A binder to this site on RsfS, the bacterial ribosomal silencing factor, faced a mixed chemical problem: covering aromatic and aliphatic side chains while accommodating the charged groups beside them. All structures here were predicted, and every outcome came from comparing computed interfaces rather than from measurement.

Target sequence: MPQDVEKLVNLVEEAAEEKKANDITILDVGKVSVVADYFVIASGGSRTQVYAIADNIMEKMKEAGYDLLHREGYNEGVWVLLDYGDIVVHIFQPEERSFYNLERLWSHAPRAGNNSPDNNVDNEL

Starting nanobody: QVQLQESGGGLVQAGGSLRLSCTTSGFSLDLTAISWFRQAPGEEREFVGEIAVDGGNPRYADSVKGRFTISRDNAKNTFYLQMNSLKTEDTAVYYCARKHIFRVSPYDPSNYDPWGQGTQVTVSS

The predicted pose of the binder on its target:
Amino acid sequence: MPQDVEKLVNLVEEAAEEKKANDITILDVGKVSVVADYFVIASGGSRTQVYAIADNIMEKMKEAGYDLLHREGYNEGVWVLLDYGDIVVHIFQPEERSFYNLERLWSHAPRAGNNSPDNNVDNEL
Amino acid sequence: QVQLQESGGGLVQAGGSLRLSCTTSGFSLDLTAISWFRQAPGEEREFVGEIAVDGGNPRYADSVKGRFTISRDNAKNTFYLQMNSLKTEDTAVYYCARKHIFRVSPYDPSNYDPWGQGTQVTVSS
């Protein structure tokens, strides 16, 4: 992960944690996507919490000098997509997250951050 | 040459049943959600229902809940729309379409590509 992108992923993760986001997962999708390098996926248990997570992420990213390129789903507060170019943030309510299952769709992408599996068995012996 | 092809449309009396098929070719079902839309003459395309790859149960527009069921057969690359208790207001051209993963709203037709050619369903009184 390039140093500048790593800083932004960490800012997003911290901003989501400040609003008690659940199940924060970071996917390295750059090997399989031409439009982004990383997805940051998190859950809020209610529309109000999804707003709080999204608003805090947008505030922290703006303070760091990153402009939001596109935003989708904000008004509904069920799945909010924040597009920053190199990273795309997905904030879901739990039912919507389970419905689309982005983690399974990108199942061969490496994980990063707090949810990274550190104890994987090496099967390449 | 990615294609979607609907079939199974026809004339049916009110209260009857019909099953539509959407056959996909040239791409993996693991990458997308598939939705059914319908369009009556002079009207905009209306969302009918959505099924995500490896997601939760299908979901439906309020106007068809309890009457329509979406299912899939991954072995045949085929999705189905089972329509029961048909009403004259169900008369329309029915389309299946693939939703882009970076689009959030299921209701906006511009979030979908490709589309099938459509199949006519006519419900007579």

Numbering ran sequentially along each chain, without an antibody scheme. Initially, the binder's CDR2 loop gathered around target Phe99 and Tyr100, while CDR3 reached the strands bearing target Glu72, Trp79 and Leu81. Each design was built from, and compared with, the best design so far.

The first design combined D54T and P106F. Binder Asp54 had formed a salt bridge with target Arg104, while binder Pro106 grazed target Tyr100. Predicted affinity fell. No reliable pose emerged, but neutral threonine could not have kept the charge pairing.

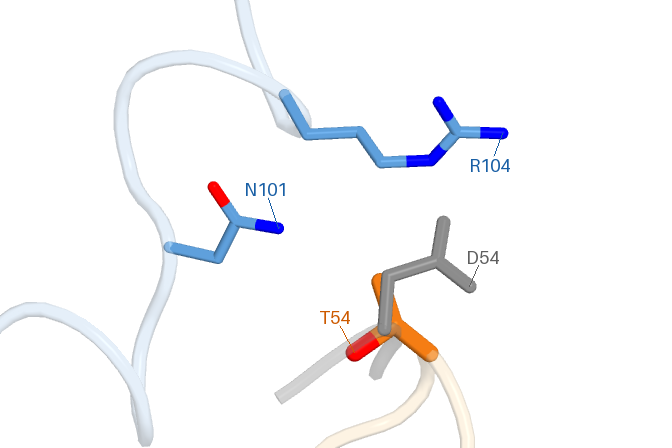
D54T is overlaid on the earlier pose, with the old side chain gray, the new one orange, and target Asn101 and Arg104 blue. Throughout, dashed lines are the polar contacts of just the one model drawn; a bond that most other predictions lack is treated as absent in the text.

G56Y and K99Y replaced a glycine skimming target Phe99 and a lysine hydrogen-bonded to target Tyr100. The design underperformed in silico. Its placement was uncertain, though the added rings may have crowded these aromatics.

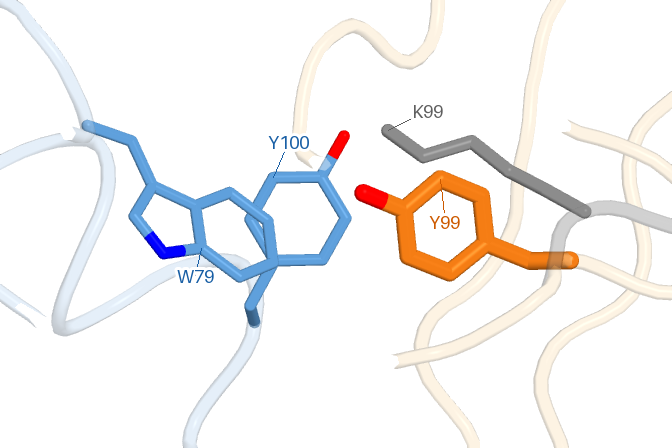
K99Y is shown with target Trp79 and Tyr100.

R103I and V104A changed an arginine salt-bridged to target Glu72 and a valine resting against target Glu72, Trp79 and Leu81. The calculation disfavored the pair and left its pose unresolved. Losing both charge and nonpolar surface plausibly loosened CDR3.

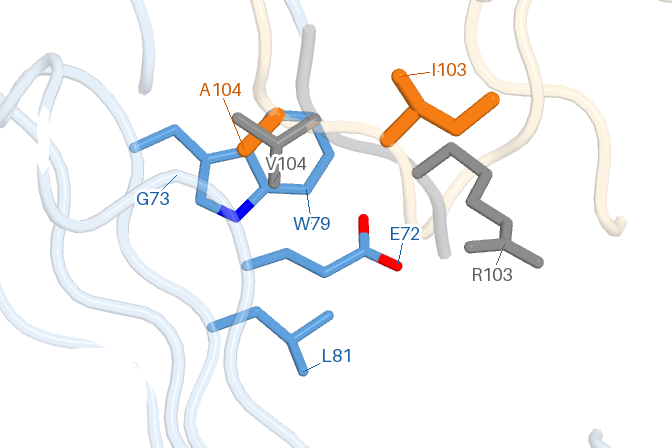
R103I and V104A appear with target Glu72, Trp79 and Leu81.

Next came G55R, at the fringe of target Phe99 and Asn101, and I101L, where isoleucine lay against target Trp106. This design came out behind in the prediction. Without a dependable structure, the cause remained open.

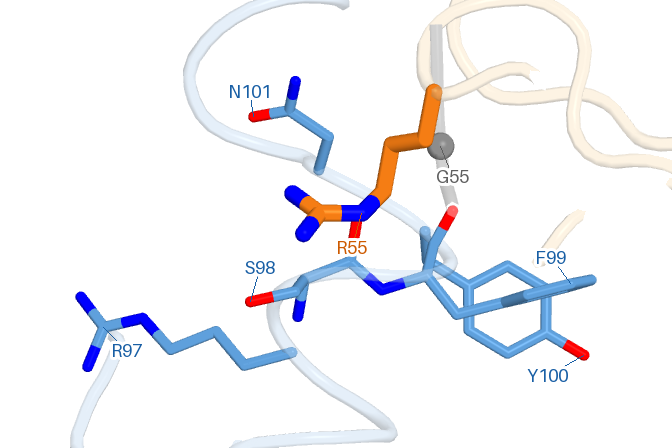
G55R is overlaid on the earlier pose near target Phe99, Tyr100 and Asn101.

D54S and V104L altered the aspartate paired with target Arg104 and the valine on the target's strands. They were predicted to destabilize the complex. The new contacts were unclear; either the lost charge or leucine's longer reach could have contributed.

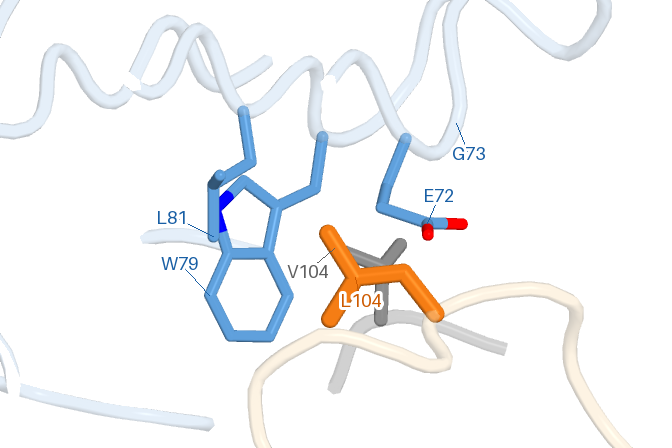
V104L is drawn with target Glu72, Trp79 and Leu81.

The same valine mutation, V104L, was then paired with G55L, at the glycine bordering target Phe99 and Asn101. Predicted affinity dropped, and no trustworthy pose resulted. Suspicion fell on the shared V104L, although it was not tested alone.

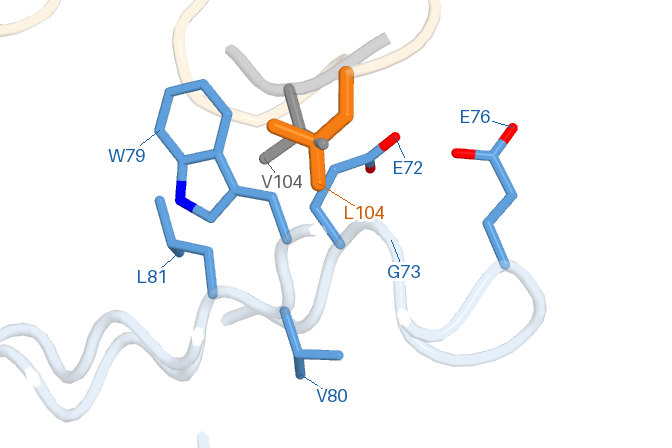
V104L appears beside target Glu72, Glu76, Trp79 and Leu81.

L31D changed a CDR1 leucine that brushed target Leu105, and S105N a CDR3 serine with no lasting partner. The pair came out ahead in the prediction and was carried forward. Binder Asp31 and Asn105 only grazed target Leu105 and Glu76, respectively. The benefit may have been indirect, since binder Asp30 gained a hydrogen bond to target Ser33 and contact with target Val35.

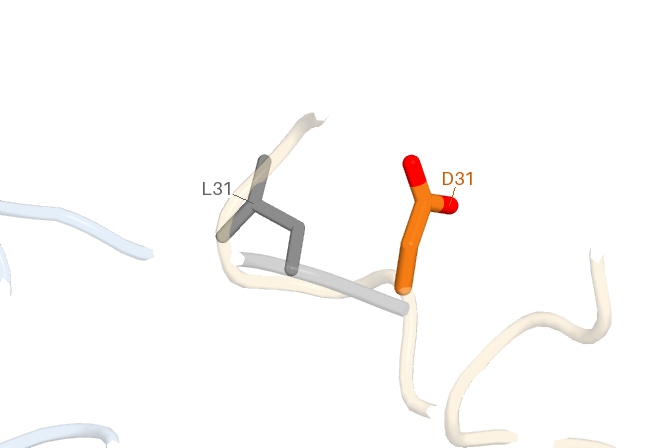
L31D is shown with the old binder laid onto the new pose and no target residue close enough to draw.

I101S replaced an isoleucine now nestled among target Phe39, His90, Leu102 and Trp106, while V104W replaced the valine against target Trp79 and Leu81. Predicted affinity fell sharply. No pose was convincing, but serine probably sacrificed hydrophobic burial, and tryptophan may have fitted poorly.

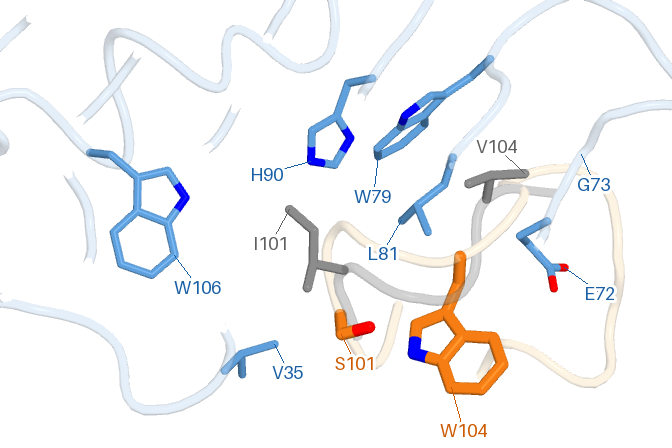
I101S and V104W appear with target Trp79, Leu81, His90 and Trp106.

P58T and K99R changed a proline lightly touching target Phe99 and the lysine bonded to target Tyr100. The calculation favored them, and both were kept. Threonine remained peripheral, while arginine preserved the hydrogen bond and packing. Binder Asn57 gained a hydrogen bond to the backbone of target Phe99, although binder Arg59 lost its bond to target Tyr100. Removing proline's backbone constraint may have let CDR2 settle differently, but the two mutations' effects could not be separated.

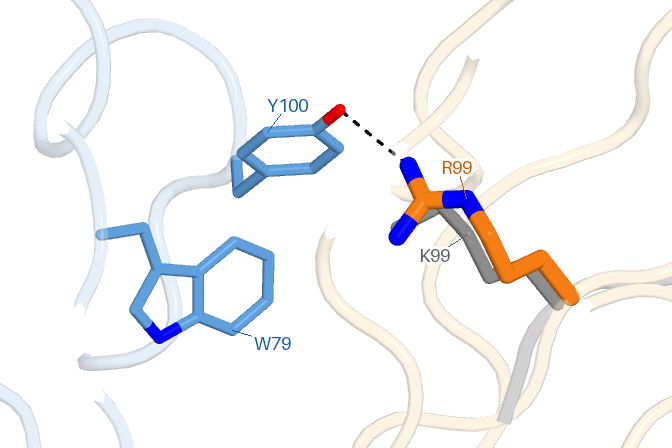
K99R is shown with target Trp79 and Tyr100.

D54S and V104L were applied to this new background, where the aspartate leaned on target Arg104 and the valine on target Glu72, Trp79 and Leu81. The design underperformed in silico. In a shifted pose, serine met target Leu105, leucine lacked the contact with target Leu81, and binder Asp30 let go of target Ser33. Leucine seemingly matched the strands less well than compact, β-branched valine.

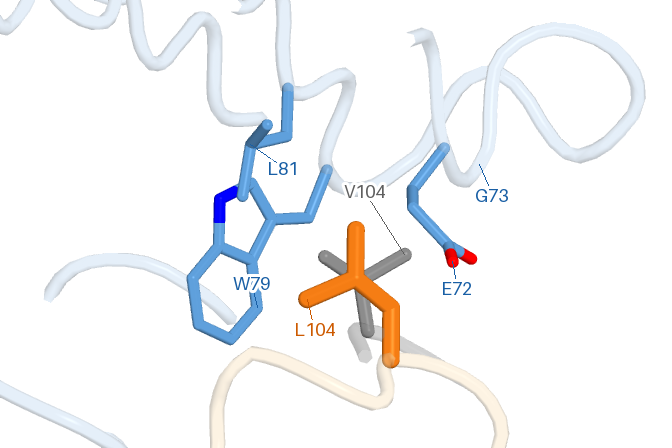
V104L is drawn with target Glu72, Trp79 and Leu81.

N57W replaced the asparagine bonded to target Phe99, and H100F a histidine glancing off target Val35. The pair was predicted to destabilize the complex greatly. Its geometry was uncertain, though a bulky indole might not have fitted so near the target's backbone.

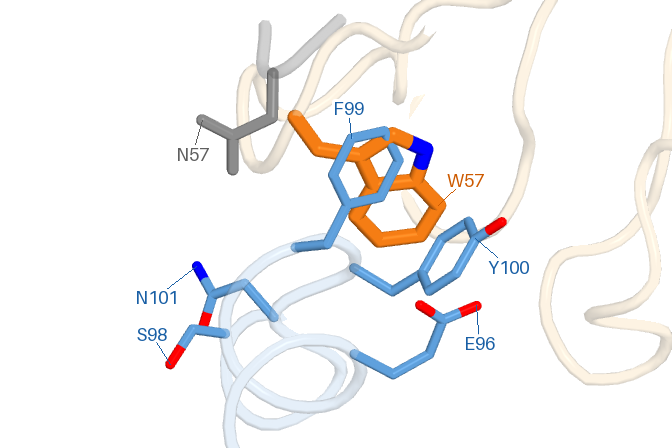
N57W is overlaid on the earlier pose near target Glu96, Phe99 and Tyr100.

F102Y and R103T altered a phenylalanine lying against target Val35, Leu81, Asp83 and Val88, and the arginine paired with target Glu72. The design came out far behind in the prediction, with no settled pose. Threonine could not form the salt bridge, and tyrosine's hydroxyl may have been costly to bury.

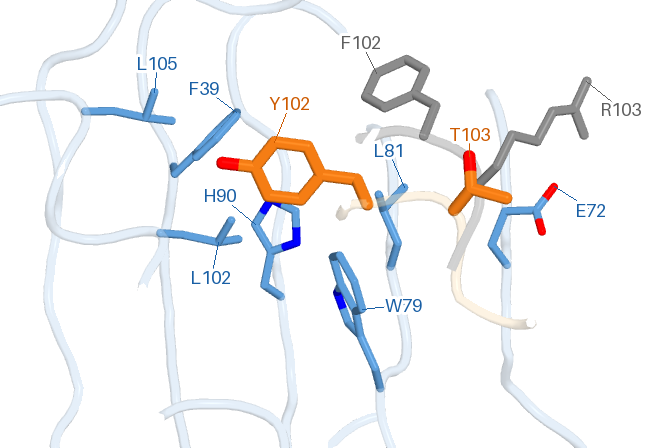
F102Y and R103T are overlaid on the earlier pose with target Phe39, Glu72, Trp79 and Leu81.

A33K changed a CDR1 alanine at the edge of target Tyr100, and E50D shortened the glutamate hydrogen-bonded to that tyrosine. The calculation strongly disfavored them. Contacts could not be assigned, but aspartate may have fallen short, or lysine crowded the ring.

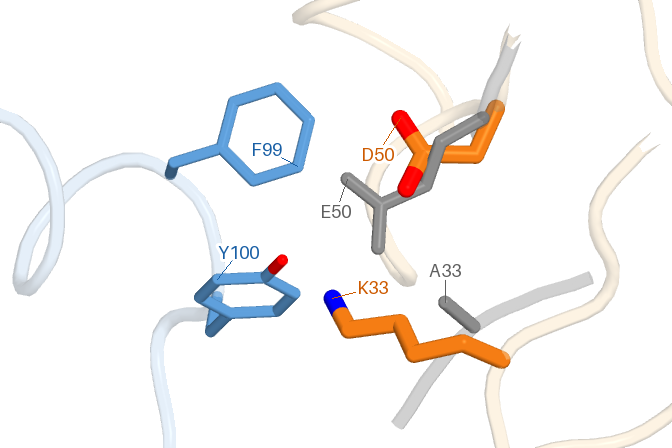
A33K and E50D are overlaid on the earlier pose beside target Phe99 and Tyr100.

R99A, at the arginine bonded to target Tyr100, accompanied V104L, at the valine on the strands. Predicted affinity fell steeply, and the binder could not be placed reliably. Alanine's inability to make that bond probably compounded any misfit of leucine.

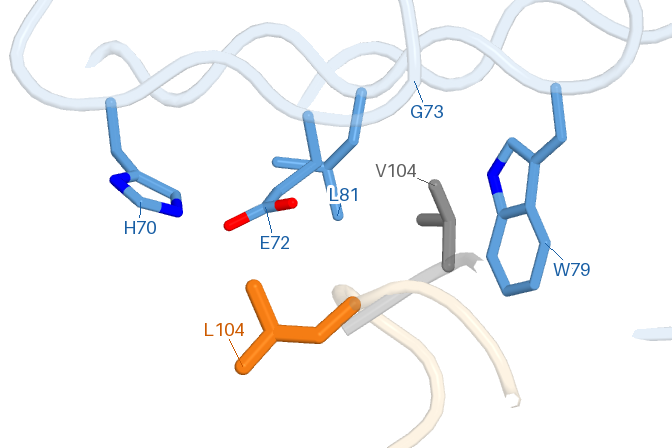
V104L appears with target His70, Glu72, Trp79 and Leu81.

N57A and I101L changed the asparagine bonded to target Phe99 and the isoleucine touching target Phe39 and Leu102. This design underperformed in silico. Alanine kept the packing but lost the backbone hydrogen bond, which perhaps outweighed leucine's added contact with target Trp79.

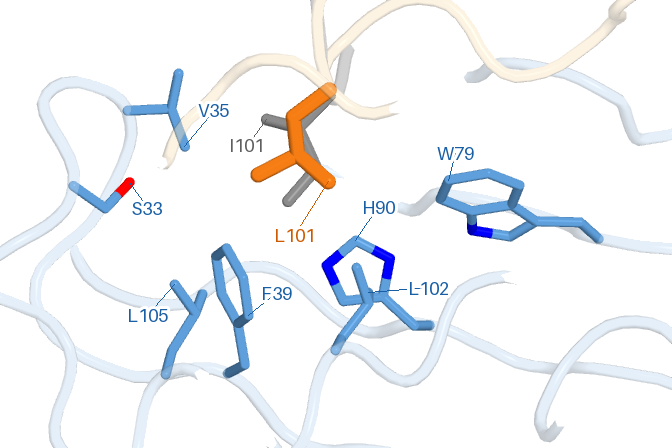
I101L is shown with target Phe39, Trp79 and Leu102.

D30I replaced an aspartate hydrogen-bonded to target Ser33 and the backbone of target Val34, while G55L replaced a glycine by then lacking a steady partner. Predicted affinity rose, and both mutations were retained. The pose shifted: isoleucine made no persistent contact, leucine lay against target Asn101 and Arg104, and binder Arg59 regained its bond to target Tyr100. The CDR2 gains may have more than repaid the CDR1 losses.

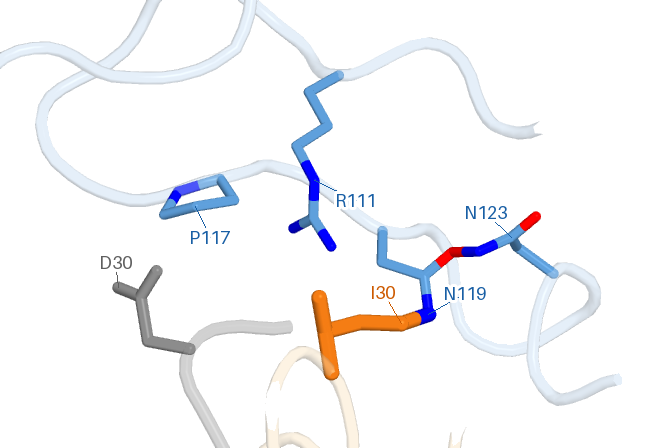
D30I is shown with the old binder laid onto the new pose, near target Arg111, Pro117, Asn119 and Asn123.

L55I changed that leucine against target Asn101 and Arg104, and F102L the phenylalanine now surrounded by target Phe39, Trp79, Leu81, His90 and Leu102. The pair came out far behind in the prediction. Isoleucine merely skimmed the target, while the new leucine reached target Val35 but lost target Phe39, His90 and Leu102. Both replacements were hydrophobic, so shape was the likely problem.

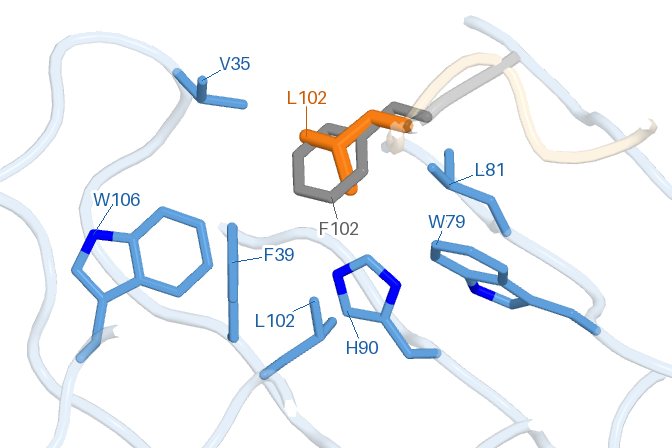
F102L appears among target Phe39, Trp79, Leu81, His90 and Leu102.

The best design overall carried D30I, L31D, G55L, P58T, K99R and S105N. It far outperformed the start in silico, with a confidently modelled interface.

Its sequence: QVQLQESGGGLVQAGGSLRLSCTTSGFSLIDTAISWFRQAPGEEREFVGEIAVDLGNTRYADSVKGRFTISRDNAKNTFYLQMNSLKTEDTAVYYCARRHIFRVNPYDPSNYDPWGQGTQVTVSS

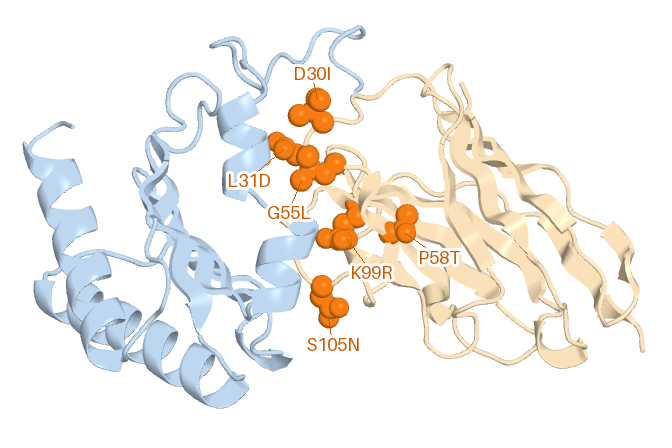
The whole complex shows the target in pale blue and the binder in pale orange, with side chains that differ from the start as orange spheres.

The predictions favored a binder that met the target's helical surface with well-placed polar groups. Binder Glu50, Arg59 and Arg99 hydrogen-bonded to target Tyr100, binder Arg59 also paired with target Glu96, and binder Asn57 held the backbone of target Phe99. Alongside them, binder Ala52 and Leu55 supplied nonpolar packing.

On the target's strands, the calculation preferred specific hydrophobic shapes from CDR3: isoleucine at 101, phenylalanine at 102 and valine at 104, all touching target Trp79. At the rim, binder Arg103 paired with target Glu72, and binder Asn105 hydrogen-bonded to target Glu76. Because mutations came in pairs, these individual preferences remained inferences. The predictions argued against shortening the polar side chains at binder positions 50, 57, 99 and 103, crowding target Phe99 and Tyr100 with new rings, and reshaping the hydrophobic residues of CDR3, even conservatively.